Nanobody substitutions against an antibiotic biosynthesis monooxygenase

The target was an antibiotic biosynthesis monooxygenase from Actinomycetota. Its site combined a largely hydrophobic patch of strands and helices, a helix bearing charged side chains, and a polar loop.

Target sequence: MIIVSGFLRVDPSQRGAYLEAALDVIRAARAASGCLDFCLSADPLEEDRINIVEHWESLESVEAFRGSGPSEDQQSTITEASVTQHEIASSISLT

Starting nanobody (VHH): QLQLQESGPGLVKPSETLSLTCTVSGGSVITKGTYWGWIRQPPGKGLEWIGDINFRGITNYNPSLENRVTISVDTSKNQFSLKLSSVTAADTAVYYCARVQFIVGIRNSNGVRGQGTLVTVSS

In silico complex, binder last:
Amino acid sequence: MIIVSGFLRVDPSQRGAYLEAALDVIRAARAASGCLDFCLSADPLEEDRINIVEHWESLESVEAFRGSGPSEDQQSTITEASVTQHEIASSISLT
Amino acid sequence: QLQLQESGPGLVKPSETLSLTCTVSGGSVITKGTYWGWIRQPPGKGLEWIGDINFRGITNYNPSLENRVTISVDTSKNQFSLKLSSVTAADTAVYYCARVQFIVGIRNSNGVRGQGTLVTVSS
């Protein structure tokens, strides 16, 4: 199981527009084979920060999505990115 | 520090294959989670993503070019390459190799790239 997590920073005045433009990517990801969850969320404390969590069944599923995802590049508005992909050895349900 | 340098012929005849190599220094093509890509800029136009590859050989191609493009990686030489077949004058552009990262499934090739090489398609 793959988890991709971290954050982006954008100009605070552009965060709403960035998230609105990202809705198509979120919808495409959640419809993609092997996607367990795909989230971009405005940080409640830092106005320039967008939190990221992606859950994928396998490396194959996340790589297939990256190849088929939207081609529009919005990355010029990002002032900082800290995003990491993790291979998960085990999971325990807490609920 | 990671550096990329394009090499290859600057002149290619119509109908032939454009072939370029990118040499990676200050880093390794065997970097997990990284893709190695080609972009181009035709005269007076914006940047166009051609395709990318990771060290395992997983490729992504621009659908408008996928029938003519092959990208490969040579881990022993720390290089990756582009072949674009059946070229026409429309393929004249400055070609760049780039490190490609995916952020939330969106391709980002704006960080680290080579200086670019002009390839002219002309008889």

All structures and outcomes here came from computation, and none was measured experimentally. Numbering runs sequentially along each chain and follows no antibody scheme.

Initially, the binder's CDR2 loop met target Leu59, Glu63 and Gly67, while CDR3 reached target Arg66, Gln75 and the hydrophobic patch around Leu40. Each variant was made from the incumbent, the best design up to that point. Substituted residues always belong to the binder.

1. Phenylalanine was put in place of Ile58, a CDR2 residue that grazed target Glu63. The prediction was essentially unchanged, and the starting design remained the incumbent. The ring rested against Glu63, and CDR3 added contacts with target Pro70 and Glu72, so extra contact alone did not ensure a gain.

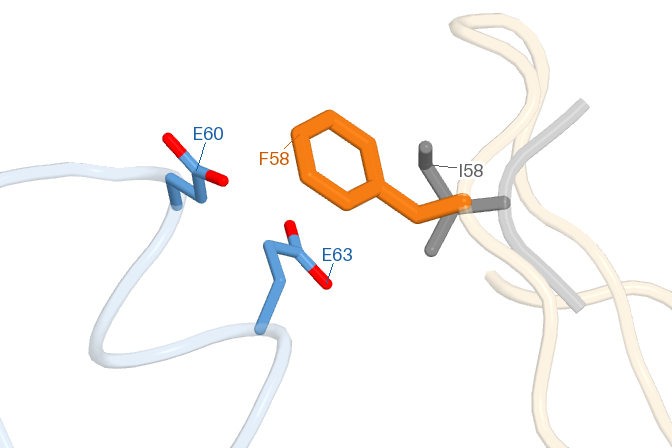
Phenylalanine (orange) in place of binder Ile58 (gray), with target Glu60 and Glu63 (blue). These views use one predicted model apiece and draw its polar contacts as dashes; the description keeps to bonds found in a majority of the models.

2. This variant had serine in place of Asn54, isoleucine in place of Arg56 and tyrosine in place of Val104. Asn54 had hydrogen-bonded to target Glu63, Arg56 had formed a salt bridge with it, and Val104 had lain against target Phe38, Leu40 and Ile52. The predicted loss was large, with no reliable binding arrangement. Lost polar pairing or crowding of the patch could have been responsible.

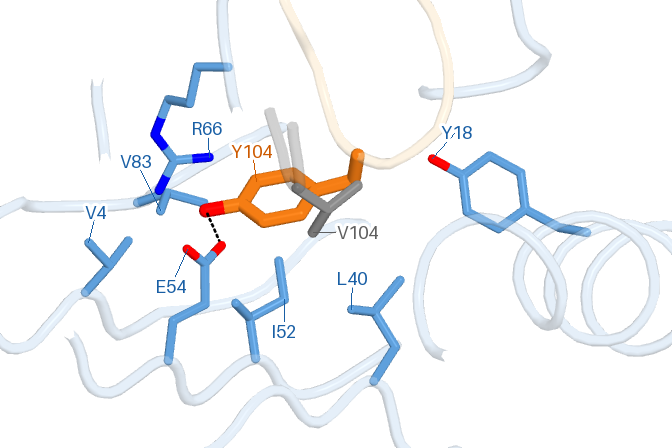
Tyrosine in place of Val104, with target Leu40, Ile52 and Glu54.

3. Arginine went in place of Asn108, which sat against Gln75 in the target's loop. The variant came out ahead in the prediction and became the incumbent. Arg108 formed a salt bridge with target Glu72, suggesting that a long, positive side chain suited this acidic stretch.

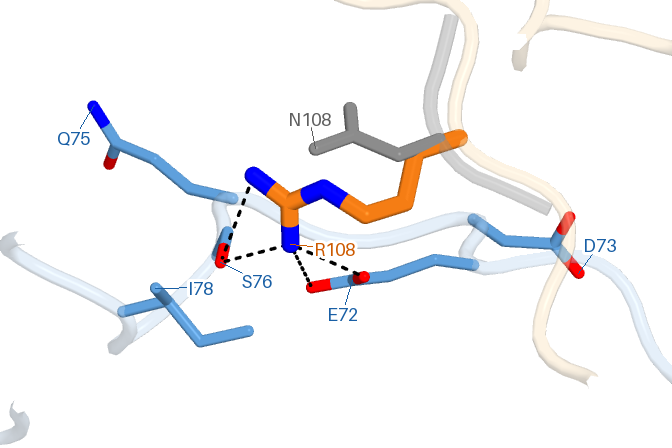
Arginine in place of Asn108, with target Glu72, Asp73 and Gln75.

4. Tyrosine in place of Asn54 was combined with arginine in place of Phe102 and proline in place of Arg108. The old residues had respectively brushed target Glu63, leaned on Arg66 and paired with Glu72. A large predicted loss followed, and the binder could not be placed with confidence. Charge repulsion near target Arg66 and a proline-constrained CDR3 were plausible causes, neither tested alone.

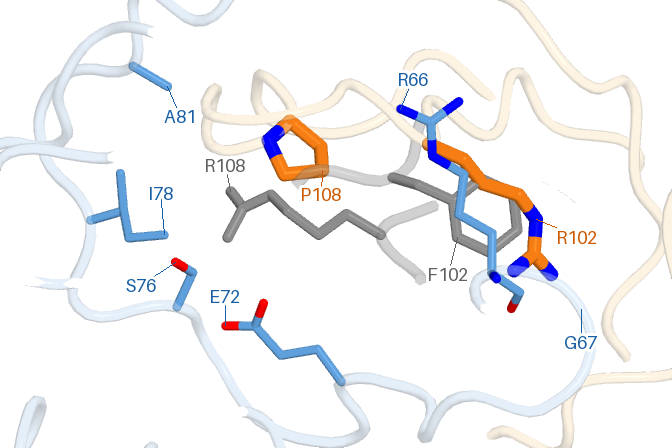
Proline in place of Arg108 and arginine in place of Phe102, laid onto the earlier design's pose, with target Arg66 and Glu72.

5. Tryptophan was tried in place of Phe102, the CDR3 ring lying against target Arg66. This was expected to hurt badly. No dependable complex emerged, perhaps because the larger double ring did not fit where phenylalanine had.

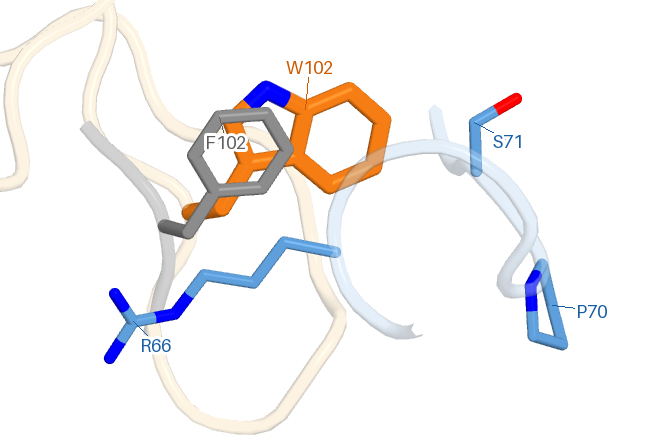
Tryptophan in place of Phe102, with target Arg66, Pro70 and Ser71.

6. The substitutions were isoleucine in place of Asn60, histidine in place of Gly105 and serine in place of Arg108. Asn60 had contacted target Gly67, Gly105 had skimmed target Phe65, Gly69 and Pro70, and Arg108 had paired with target Glu72. The variant fell far behind in the prediction, its placement uncertain. Histidine may have lacked room, although its effect was not isolated.

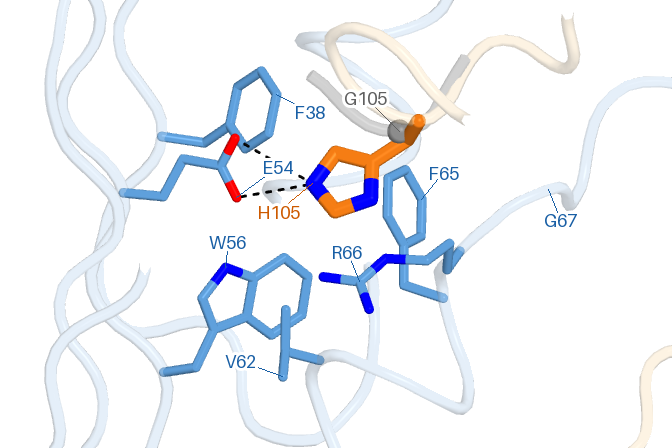
Histidine in place of Gly105, with target Phe38, Glu54 and Phe65.

7. Valine went in place of Tyr35 in CDR1, phenylalanine in place of Ile106 and glycine in place of Arg107. Tyr35 had grazed target Glu63, Ile106 had met target Glu72, and Arg107 had hydrogen-bonded to target Gly67, Pro70, Ser71 and Glu72. The result was a large predicted loss without a trustworthy structure. Removing arginine possibly loosened the hold on the target's loop, though the other changes could also have contributed.

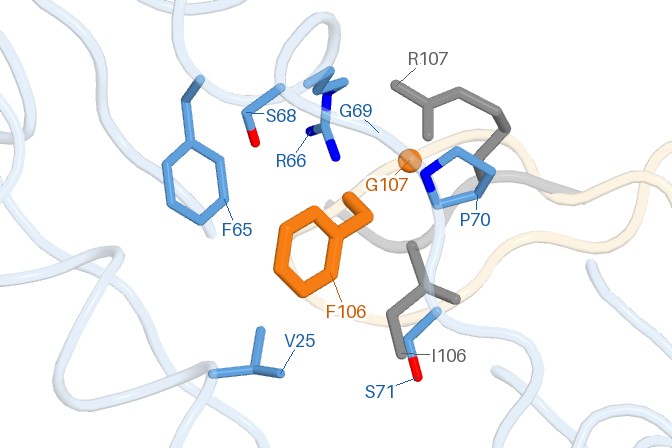
Phenylalanine in place of Ile106 and glycine in place of Arg107, with target Val25, Pro70 and Ser71.

8. Tyrosine was put in place of Asn60, which rested on target Gly67. The substitution was expected to hurt greatly, and no convincing arrangement was found. Contact with glycine means a close approach to the backbone, which probably left little space for a ring.

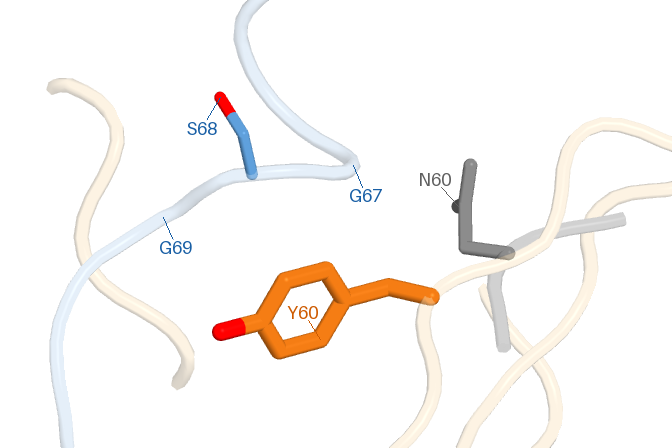
Tyrosine in place of Asn60, with target Gly67, Ser68 and Gly69.

9. CDR3 received methionine in place of Val104, tyrosine in place of Arg107 and threonine in place of Arg108. The valine had touched target Leu40 and Ile52, while the arginines had bonded to the loop around target Glu72. This variant came out far behind in the prediction. Its contacts could not be assigned reliably, but losing both positive charges beside an acidic loop may have mattered.

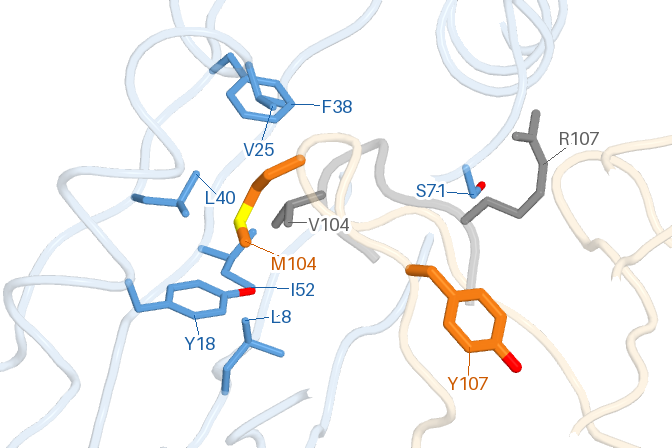
Methionine in place of Val104 and tyrosine in place of Arg107, with target Leu40, Ile52 and Ser71.

10. Glycine was tried in place of Val104, removing the side chain that met target Leu40 and Ile52. A predicted gain made this the incumbent. Gly104 only skimmed the patch, but binder Ile103 now reached target Ala81, binder Ile106 met target Val25, and framework Leu47 met target Asp73. A smaller, more flexible residue may have let its neighbours settle better.

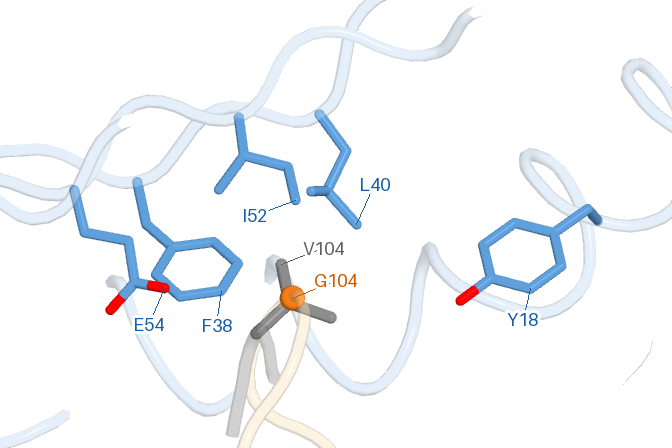
Glycine in place of Val104, with target Phe38, Leu40 and Ile52.

11. Arginine in place of Phe102 accompanied tyrosine in place of Gly104 and threonine in place of Ser109. The originals had respectively leaned on target Arg66, skimmed the hydrophobic patch, and brushed target Glu72 and Asp73. The predicted loss was large and the binding geometry unresolved. Positive charge at 102 and bulk at 104 were both reasonable suspects.

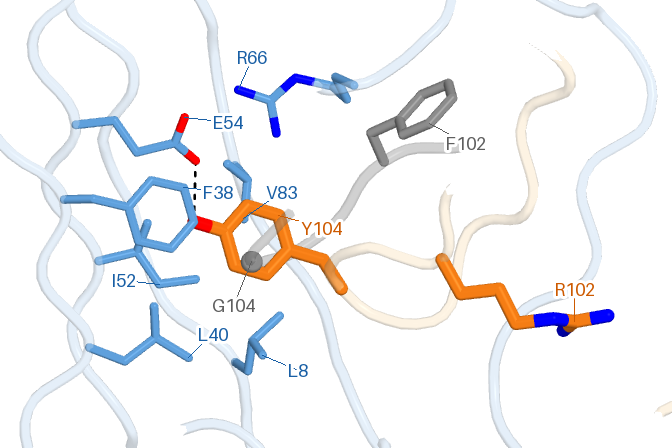
Tyrosine in place of Gly104 and arginine in place of Phe102, with target Phe38, Leu40 and Arg66.

12. Serine went in place of Arg107, which hydrogen-bonded to target Ser71 and the backbone of target Arg66, Pro70 and Glu72. This change alone brought a large predicted loss, leaving no credible complex. Serine could in principle keep the backbone-to-backbone bonds, so arginine's reach and charge probably mattered.

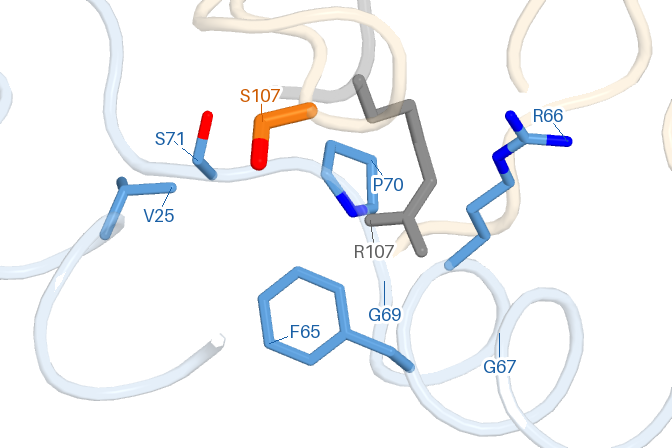
Serine in place of Arg107, with target Arg66, Pro70 and Ser71.

13. Glutamine was put in place of Phe102, the partner of target Arg66. The variant finished far behind in the prediction. Gln102 still touched Arg66, but the binder shifted: framework Trp49 met target Gly67 through Gly69, while CDR2 lost a hydrogen bond to target Glu63 and contact with Leu59. The flat, nonpolar ring apparently helped orient the binder.

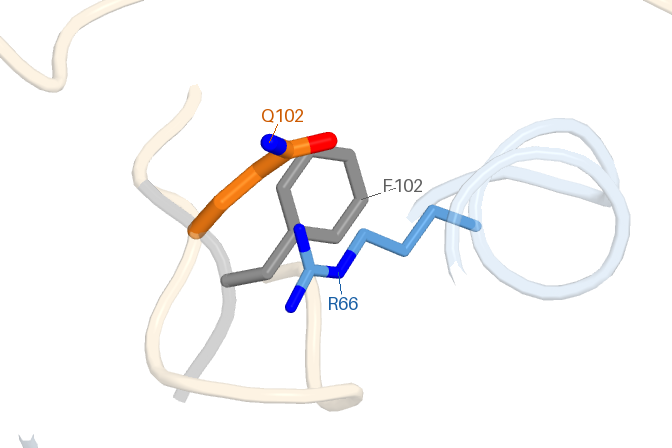
Glutamine in place of Phe102, with target Arg66.

14. This variant carried tyrosine in place of Phe55, asparagine in place of Arg108 and serine in place of Asn110. Phe55 had lacked a steady partner, Arg108 by now lay against target Ile78, and Asn110 had brushed target Gln74 through Ser76. The combination was expected to help and became the incumbent. The new side chains made only light contacts, but binder Trp49 gained target Ser71 and binder Ile103 gained target Ile78, while some other loop contacts disappeared. The benefit may have been indirect, and no single substitution could be credited.

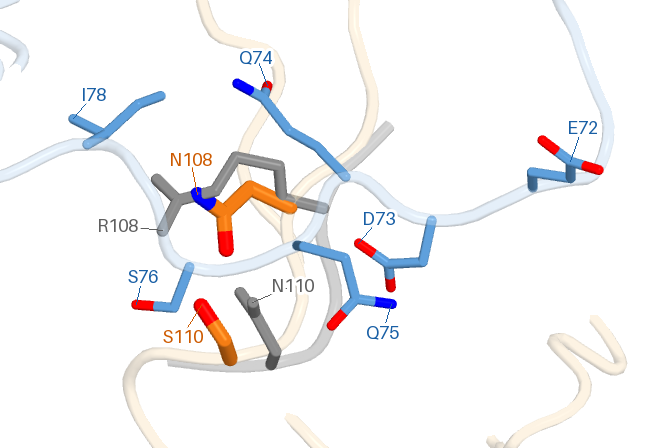
Asparagine in place of Arg108 and serine in place of Asn110, with target Asp73, Ser76 and Ile78.

15. Tyrosine was tried alone in place of Asn54, which hydrogen-bonded to target Glu63. It came out behind in the prediction. Tyr54 found no steady partner, binder Arg56 lost its packing against target Leu59 and Glu63, and binder Tyr35 left target Arg66. The compact amide seemed better suited to this helix.

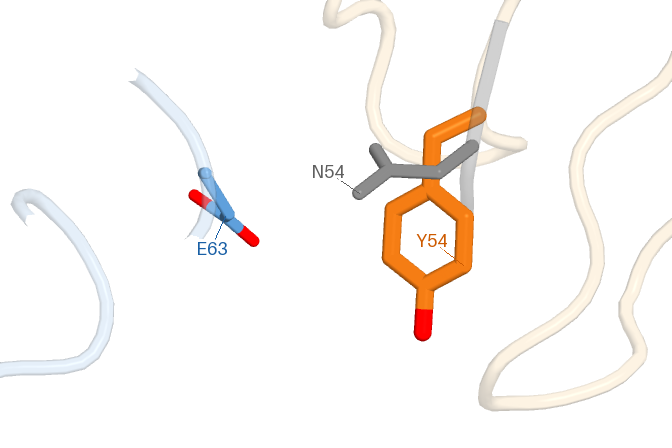
Tyrosine in place of Asn54, with target Glu63.

16. Threonine went in place of Ser109, which hydrogen-bonded to target Asp73. The prediction stayed about level, and the incumbent was kept. Thr109 made no lasting contact, suggesting that the bonds to Asp73 contributed little overall.

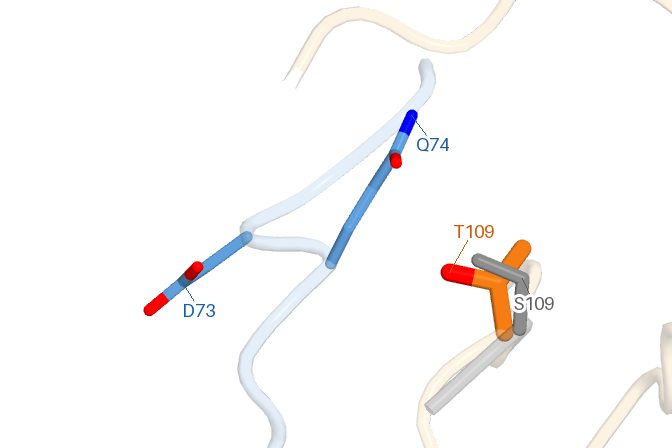
Threonine in place of Ser109, with target Asp73 and Gln74.

17. Serine in place of Lys32 came with tyrosine in place of Phe102 and phenylalanine in place of Ile106. Lys32 had made no stable contact, Phe102 had met target Arg66, and Ile106 had met target Val25 and Gln74. Together the changes were expected to hurt severely. Tyr102 added target Gly67 and Phe106 added target Tyr18 and Ala22, but packing against target Glu63, Ser71 and Ile78 was lost elsewhere. The larger side chains may have displaced other parts of the binder.

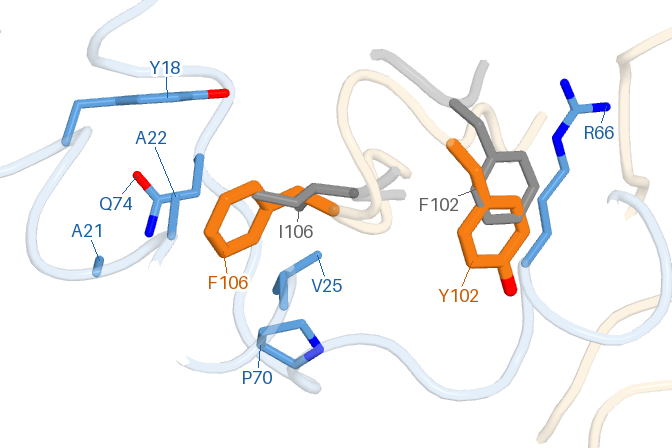
Phenylalanine in place of Ile106 and tyrosine in place of Phe102, with target Tyr18, Ala22, Val25 and Arg66.

18. Arginine was put in place of Tyr35, threonine in place of Ile106 and asparagine in place of Arg107. Tyr35 had contacted target Arg66, Ile106 target Val25 and Gln74, and Arg107 the backbone of target Pro70. A large predicted loss resulted, with no secure placement. Shortening Arg107 may again have been costly, though charge repulsion or reduced hydrophobic contact could also have explained it.

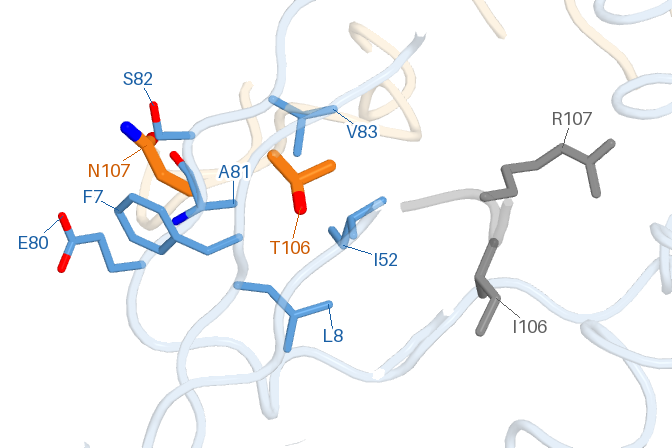
Asparagine in place of Arg107 and threonine in place of Ile106, laid onto the earlier design's pose, with target Leu8, Ile52 and Ala81.

19. Serine was tried in place of Gly105, which lightly touched target Val25, Phe38, Glu54 and Phe65. The variant landed far behind in the prediction. Ser105 hydrogen-bonded to Glu54 and pressed against both rings, but the binder moved, losing Arg56's packing against target Glu63 and Ile106's against target Val25. Even a small side chain seemed too much here.

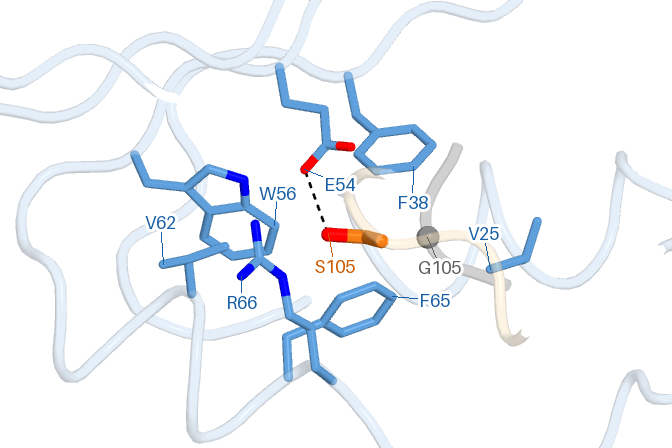
Serine in place of Gly105, with target Phe38, Glu54 and Phe65.

The best design was variant 14, which came out far ahead of the start in the prediction. It carried tyrosine in place of Phe55, glycine in place of Val104 and serine in place of Asn110, while position 108 had returned to asparagine.

Final sequence: QLQLQESGPGLVKPSETLSLTCTVSGGSVITKGTYWGWIRQPPGKGLEWIGDINYRGITNYNPSLENRVTISVDTSKNQFSLKLSSVTAADTAVYYCARVQFIGGIRNSSGVRGQGTLVTVSS

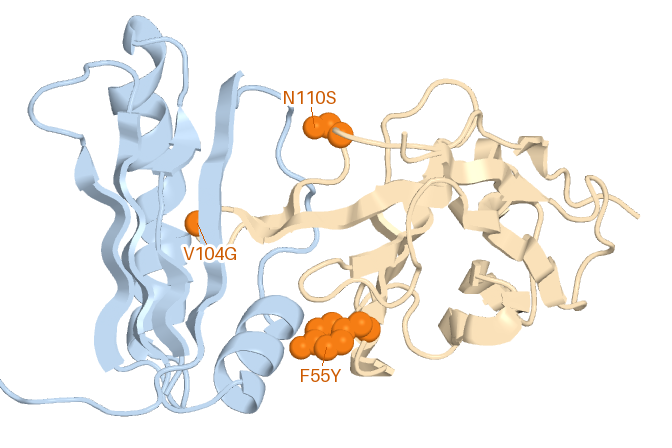
The whole final complex, with the target pale blue, the binder pale orange and side chains differing from the start as orange spheres.

The predictions favored a CDR3 with glycines at 104 and 105, flanked by hydrophobic side chains: Ile103 against target Leu8, Ile78 and Ala81, and Ile106 against target Val25 and Gln74. Single substitutions most clearly supported phenylalanine at binder position 102, against target Arg66, and arginine at 107, beside target Pro70. In CDR2, the favored design kept compact amides at 54 and 60, facing target Glu63 and Gly67. Its Arg56 formed salt bridges with target Glu60 and Glu63, although it was never changed alone.

Binder positions 58, 108 and 109 were more tolerant. The changes to avoid, as modelled, were tyrosine at 54 or 60, a larger or more polar residue at 102, added bulk at 105 and a short side chain at 107. New local contacts gave no predicted advantage when they shifted the binder off its contacts with the target's charged helix.